Target, the sensor protein FixL (possibly a single domain): MASFDHEQLVAVIPDAVIVSGPDGRITFWNAAAERIFGFSAEEAIGQSLDLIIPERQRPAHWNGYEKTMQTGVTRYGTSLLKVPALHKDGSSLSIAFTVALMHDADGTISGIVAVVRDETERWQQDRELRRKLKELQAKVAE

Starting nanobody: EVQLVESGGGLVQAGGSLRLSCVASGIIDDNYYMAWYRQPPGNERDWVATIFSGGTYYADSVKGRFTVSRDNAKNTLYLQMNSLEPEDTATYYCWDGYLDIWGQGTLVTVSS

Computed backbone of the complex, before any changes:
């Protein structure tokens, strides 16, 4: 009988699964993270989370990250967070995600895991449909 | 679609206070990444403050003087600006980071 394969489970999840350590460097990057953000695991692991954080948002992100590491508590609970992100090609992403803290055996924070859904295409498609509807409505009115 | 409209700018003497408002036409809640930016005359937009999921974050230049807050019932983001300095003169913009939309801006002029 096969045992449950947690590595395969995380690897096949269609949302991104990203783990970063206390220093904010990426330690895990699943296949969905490669698809969504454009970086391979080889490119991402060992890099700072700055890899996917737009430059304008980095100060706020790191202030929050450092507070979480210092306090051992996330204010977010299970809330779905909605933020900008950066694709490898420089384009902007709209992402929705949840976070959880990971701990070593002694209870020390070893990192943060994020589960990330890319919602960029959904709202871009909604915007385009609304634009086309306005154009068609203008033509019908003439 | 969601639109952001800033207000509350104006002329104020150094040391004075202003409160800026950003009203959203759609629902924004604590889980949305919202921020204030400012654009001094002839310069690029600079980050001022962020509010996100119960946390507030500030650029070093405004820390201790500015306070960002949110009223979810009114779909409104606020920036309380105290101890204003001439260097705070700028057009102030509200930004929704998830939808990537900006308001039209409100001008703040701080005279010496």
């Amino acid at each position: 009988m096969a045992s449950f394969d947690h590595e395969q489970l995380v690897a096949v999840i269609p949302d991104a699964v990203i783990v970063s350590g206390p220093d904010g460097r990426i330690t895990f990057w699943n296949a969905a993270a490669e698809r969504i953000f454009g970086f391979s695991a080889e490119e991402a692991i060992g890099q700072s989370l700055d890899l996917i954080i737009p430059e304008r948002q980095r100060p706020a992100h790191w202030n929050g990250y450092e507070k979480t590491m210092q306090t051992g508590v996330t204010r977010y609970g299970t809330s779905l967070l909605k933020v900008p992100a950066l694709h490898k090609d420089g384009s902007s992403l709209s992402i929705a995600f949840t976070v959880a803290l990971m701990h070593d055996a002694d209870g020390t924070i070893s990192g943060i895991v994020a589960v990330v859904r890319d919602e960029t295409e959904r709202w871009q498609q909604d915007r385009e449909l609304r634009r086309k509807l306005k154009e068609l409505q203008a033509k019908v009115a003439e | 679609e969601v639109q952001l409209v800033e207000s509350g700018g104006g002329l104020v003497q150094a040391g004075g206070s202003l409160r800026l408002s950003c009203v959203a036409s759609g629902i924004i809640d604590d889980n949305y990444y919202m921020a204030w930016y400012r654009q001094p005359p002839g310069n690029e937009r600079d980050w001022v403050a962020t509010i996100f999921s119960g946390g507030t974050y500030y650029a070093d230049s405004v820390k201790g003087r500015f306070t960002v807050s949110r009223d979810n019932a009114k779909n409104t983001l606020y920036l309380q600006m105290n101890s204003l300095e001439p260097e705070d003169t700028a057009t102030y913009y509200c930004w929704d980071g998830y939808l990537d939309i900006w308001g039209q801006g409100t001008l703040v002029t701080v005279s010496s």

The site spans a strand surface around target Leu81, Lys82, Val83 and Pro84, flanked by helices and a loop rich in arginine and lysine. Numbering is sequential along each chain, with no antibody scheme. All structures and effects on binding are computed estimates, untested by experiment.

Y32H+Y98R greatly weakens predicted binding relative to the starting design. Binder Tyr32 (CDR1) hydrogen-bonds to target Lys82, while binder Tyr98 (CDR3) lies against Lys82 and bonds to target Ser94 and Glu119. The variant has no reliable pose. Losing both phenol rings and adding positive charge near a lysine may each contribute.

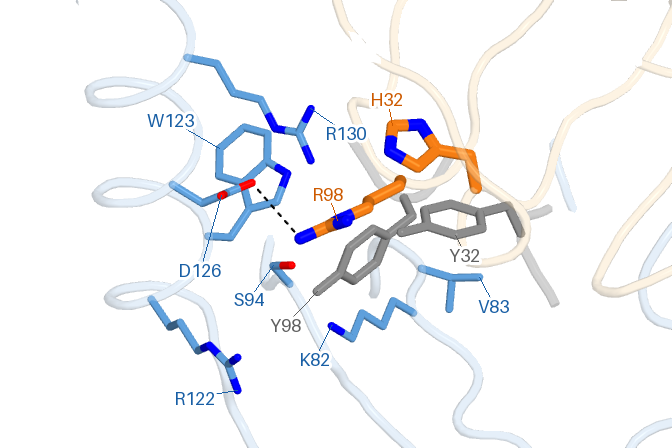
Y32H+Y98R near target Lys82, Ser94 and Trp123, with old side chains gray, new ones orange and target residues blue. Throughout, dashed lines are the polar contacts of just the one model drawn; the discussion ignores those that don't recur across predictions.

For G55V+T56G+G97L, predicted binding strength shrinks. Binder Gly55 and Thr56 (CDR2) have no steady target contact, and Gly97 (CDR3) only grazes target Val83 and Pro84. The variant's placement is uncertain and the contacts offer little explanation, though exchanging glycines can alter loop shape.

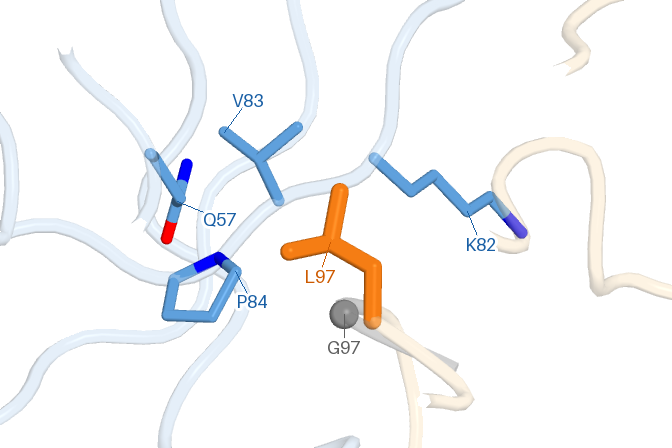
G97L beside target Gln57, Lys82, Val83 and Pro84.

N31E+Y57E makes for a better predicted binder and becomes the working design. In CDR1, Asn31 rests on target Leu80 and Leu81 and bonds to the Lys82 backbone, whereas Glu31 forms a salt bridge with Lys82. In CDR2, position 57 trades packing on target Ala60 and Asn63 for salt bridges with Lys67 and Arg75. The pose shifts, bringing in framework Tyr37 and Trp47 but costing binder Tyr32 and Tyr33 their hydrogen bonds to Lys82. Both acids plausibly suit this basic surface.

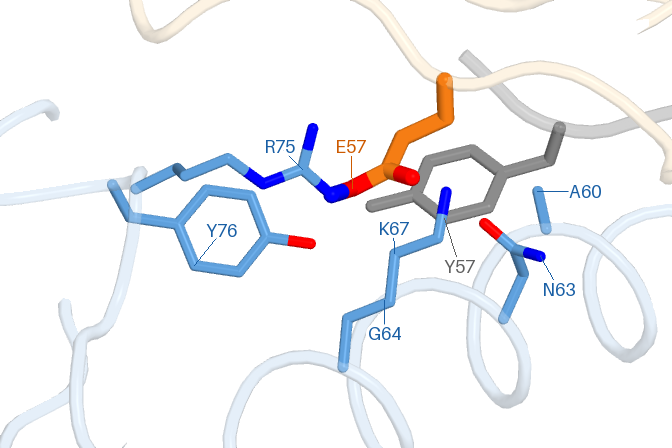
Y57E among target Ala60, Asn63, Lys67 and Arg75.

T56Q+E57Y weakens predicted binding relative to the working design. Binder Gln56 loses the backbone hydrogen bond that Thr56 makes to target Arg75. The restored Tyr57 packs against target Gly64, Arg75 and Tyr76 but gives up both salt bridges, suggesting that packing does not make up for these polar contacts.

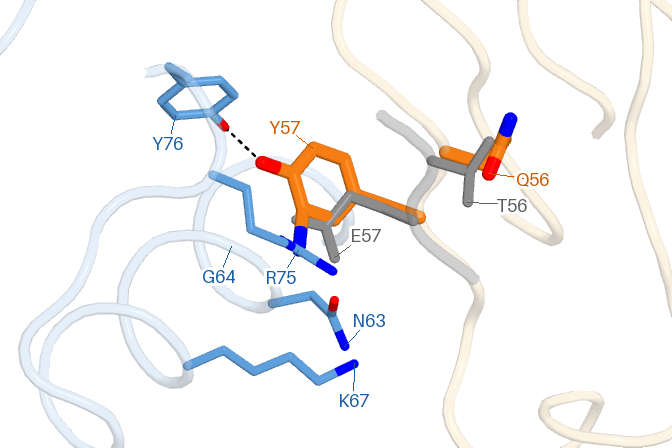
T56Q+E57Y near target Lys67, Arg75 and Tyr76.

With G54L+G97K, modeled binding strength shrinks sharply, and no dependable pose emerges. Binder Gly54 (CDR2) skims target Arg75 and Ser79, and Gly97 skims target Lys82 through Pro84. Added bulk or lost backbone flexibility at either position could be responsible.

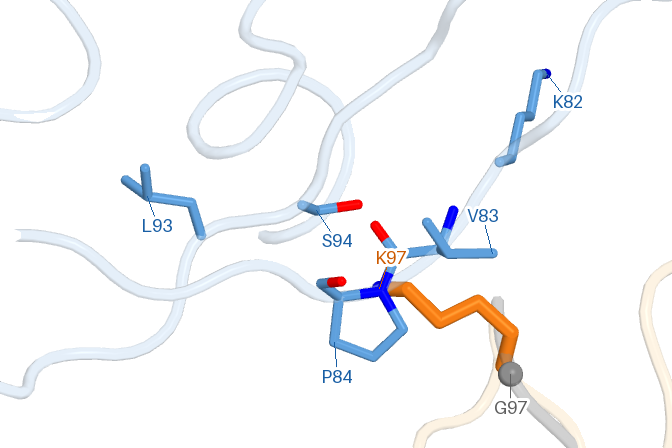
G97K laid onto the earlier design's pose, near target Lys82, Val83 and Pro84.

Y33A+W95Q makes for a much worse predicted binder. Binder Tyr33 (CDR1) covers target Val83, and Trp95 (CDR3) rests against target Arg56, Gln57 and Pro84. The variant cannot be placed reliably, probably because alanine and glutamine leave this largely nonpolar patch without its aromatic cover.

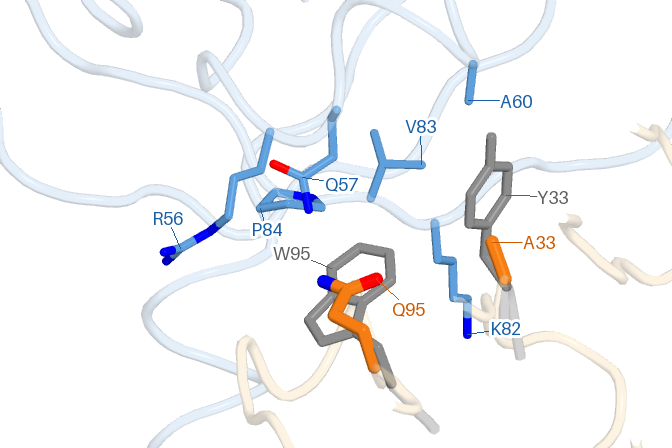
Y33A+W95Q around target Arg56, Gln57, Val83 and Pro84.

S53L+Y98L+D100N leaves predicted binding far weaker, with an uncertain pose. In the working design, Ser53 (CDR2) hydrogen-bonds to target Ser79, Tyr98 engages target Lys82, Trp123 and Asp126, and Asp100 (CDR3) pairs with target Arg56. The edits remove two hydroxyls, a ring and a charge together, so the cause cannot be singled out.

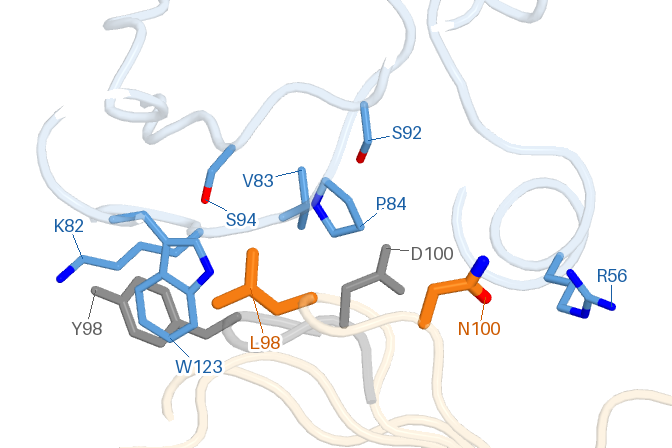
Y98L+D100N near target Arg56, Lys82, Pro84 and Trp123.

For S53F+G97R, predicted binding strength grows markedly, and both edits enter the working design. Binder Phe53 gives up the serine's bond to target Ser79, instead packing on Lys82 and pairing with it backbone to backbone. Where Gly97 makes only glancing contact, Arg97 reaches target Pro54, Gln57 and Pro84 and hydrogen-bonds to Gln57 and Ser92. The pose shifts again, adding a salt bridge from binder Asp30 to target Arg130 while binder Trp95 loses some packing. Either edit could drive the gain.

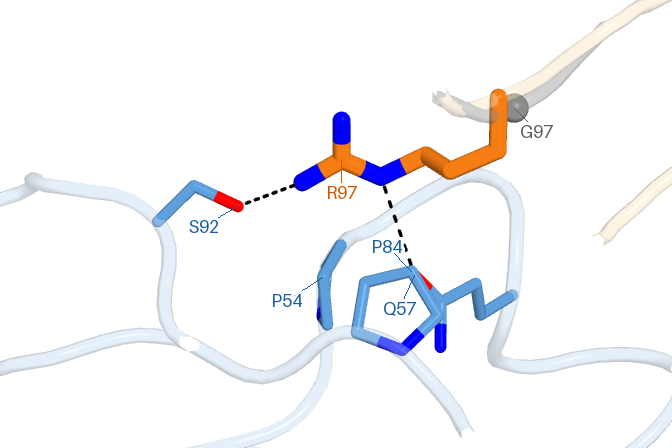
G97R near target Pro54, Gln57, Pro84 and Ser92, with the old binder laid onto the new pose.

F53S+L99R makes for a far worse predicted binder. Binder Ser53 still touches target Lys82 but lacks the backbone hydrogen bond of Phe53, and binder Glu31 loses its packing on target Trp123. Position 99 (CDR3) has no steady contact as leucine or arginine, which points to the missing phenylalanine as the likelier cause.

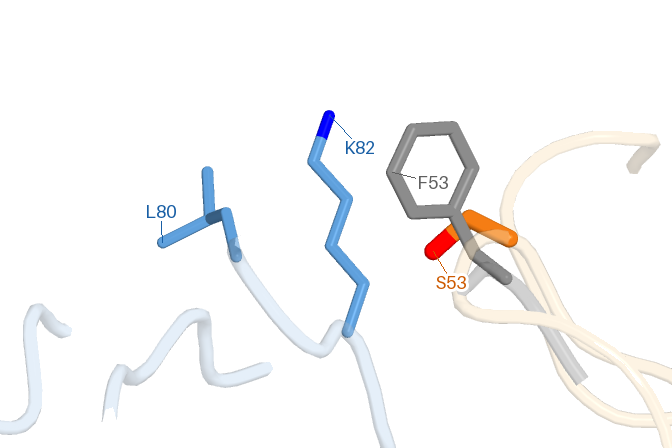
F53S beside target Leu80 and Lys82.

R97G+L99R+D100E improves predicted binding and is carried forward. Binder Gly97 surrenders the arginine's contacts and just brushes target Pro84, Arg99 stays out of contact, and Glu100 grazes target Ser92 in place of Asp100's salt bridge with Arg56. These changes do not explain the gain, but three others may: binder Tyr32 now packs on target Trp123, Tyr98 bonds to target Ser94, and Glu31 no longer sits near the like-charged target Glu119. Since Arg97 is dispensable and Arg99 tolerated here, the case for Phe53 strengthens.

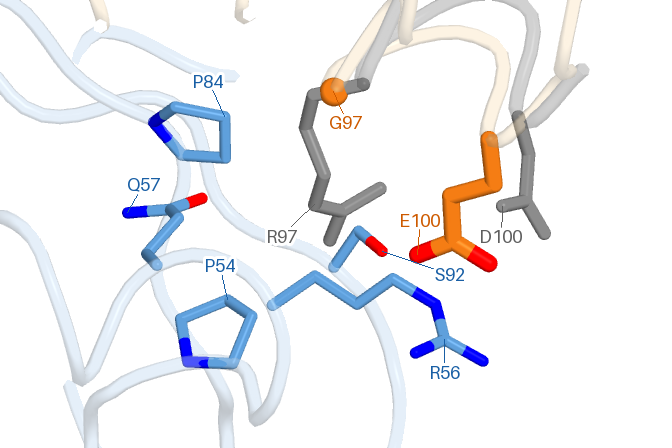
R97G+D100E near target Arg56, Gln57, Pro84 and Ser92.

F52W+G55L greatly weakens predicted binding, leaving no trustworthy pose. Binder Phe52 (CDR2) sits on the hydrophobic target Leu81 and Val83, with Gly55 lightly touching Tyr76 and Leu81. Enlarging both may overfill this spot or distort the loop.

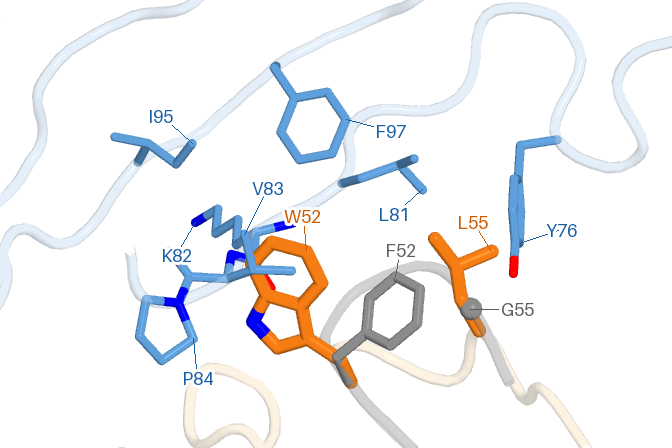
F52W+G55L laid onto the earlier design's pose, near target Tyr76, Leu81 and Val83.

For Y33H+F53Y, expected binding strength drops steeply. Binder Tyr33 packs against target Gln57, Val83 and Pro84, and Phe53 against Leu80 and Lys82. The variant's pose is unresolved. Both replacements remain aromatic, but the smaller, more polar histidine or the added hydroxyl may fit these surfaces poorly.

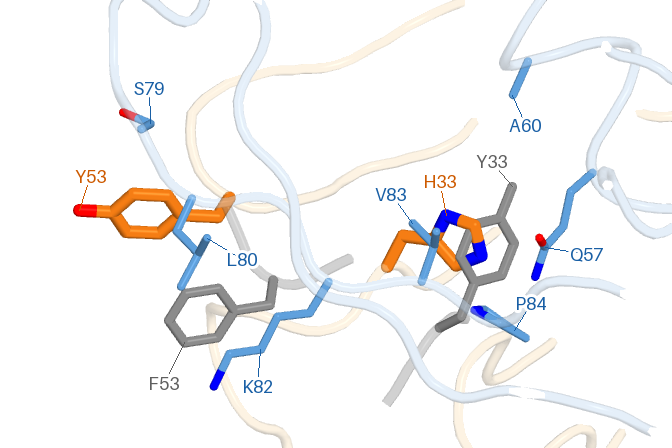
Y33H+F53Y around target Gln57, Leu80, Lys82, Val83 and Pro84.

E57Q+Y98V makes for a much worse predicted binder, with no settled placement. Binder Glu57 forms a salt bridge with target Arg75 and a hydrogen bond with Tyr76, while Tyr98 packs on target Pro84, Ser94 and Trp123 and bonds to Ser94. Glutamine lacks the charge and valine the ring and reach, so either loss could matter.

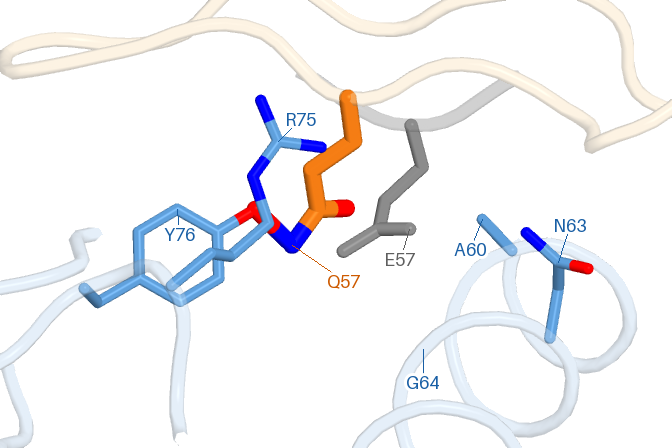
E57Q near target Ala60, Arg75 and Tyr76.

Y32R+E57D+Y98K leaves predicted binding far weaker. Binder Arg32 loses Tyr32's packing on target Trp123 and Arg127, and Lys98 keeps only a slight touch on Trp123. The shorter Asp57 retains the salt bridge to target Arg75 but not the contacts with Ala60 and Tyr76, and binder Thr56 also loses its bond to Tyr76. Lost aromatic packing and added positive charge near a basic helix probably contribute.

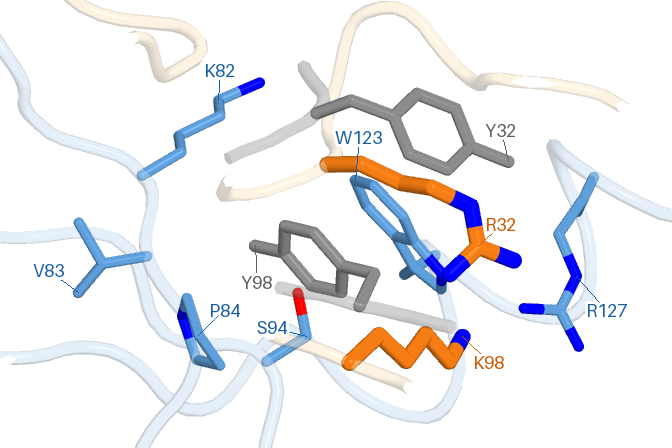
Y32R+Y98K near target Pro84, Ser94, Trp123 and Arg127.

With Y33H+G54F, computed binding strength shrinks sharply, and the pose is unreliable. Binder Tyr33 again gives up its ring over target Val83 and Pro84, while a bulky side chain replaces Gly54 close to target Tyr76, Leu80 and Leu81. Both positions fare poorly whenever edited, though neither is tested alone.

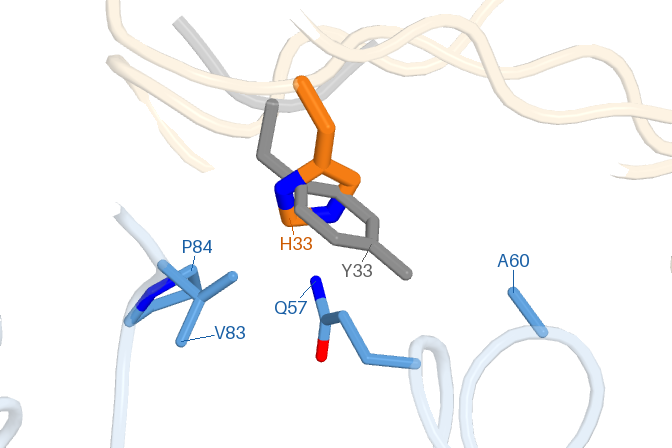
Y33H beside target Gln57, Ala60, Val83 and Pro84.

The best design overall carries N31E+S53F+Y57E+L99R+D100E. It is predicted to bind far better than the start, with a confidently modeled interface.

Final sequence: EVQLVESGGGLVQAGGSLRLSCVASGIIDDEYYMAWYRQPPGNERDWVATIFFGGTEYADSVKGRFTVSRDNAKNTLYLQMNSLEPEDTATYYCWDGYREIWGQGTLVTVSS

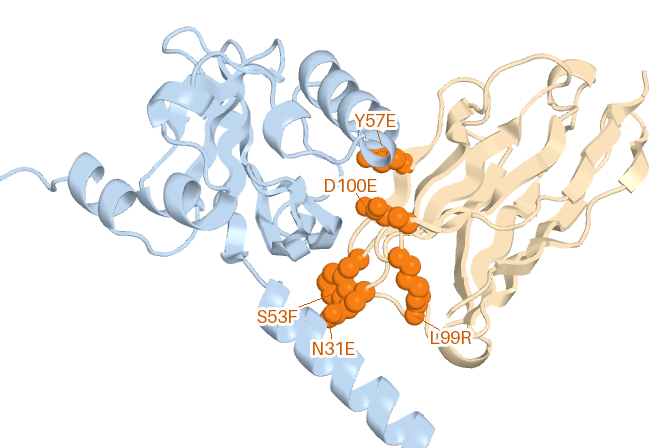
The whole final complex, with the target pale blue, the binder pale orange and side chains that differ from the start as orange spheres.

The predictions favor an aromatic center surrounded by acids. Binder Tyr33, Phe52 and Phe53 cover the target stretch from Leu80 to Pro84, with Phe53 also pairing with the Lys82 backbone. Binder Tyr32 and Tyr98 pack on target Trp123, Trp95 and Trp102 meet target Arg56, and Trp47 rests on the helix around target Ala60. At the edges, binder Glu31 pairs with target Lys82, Arg122 and Arg127, Asp29 with Arg127 and Arg130, Glu57 with Arg75, and Asp60 with Lys67.

The modeled outcomes argue against shrinking the central aromatics, placing positive charges at binder positions 32 and 98, neutralizing Glu57, or adding bulk at Gly54 and Gly55. Every candidate combines edits, so these preferences for individual positions remain inferences.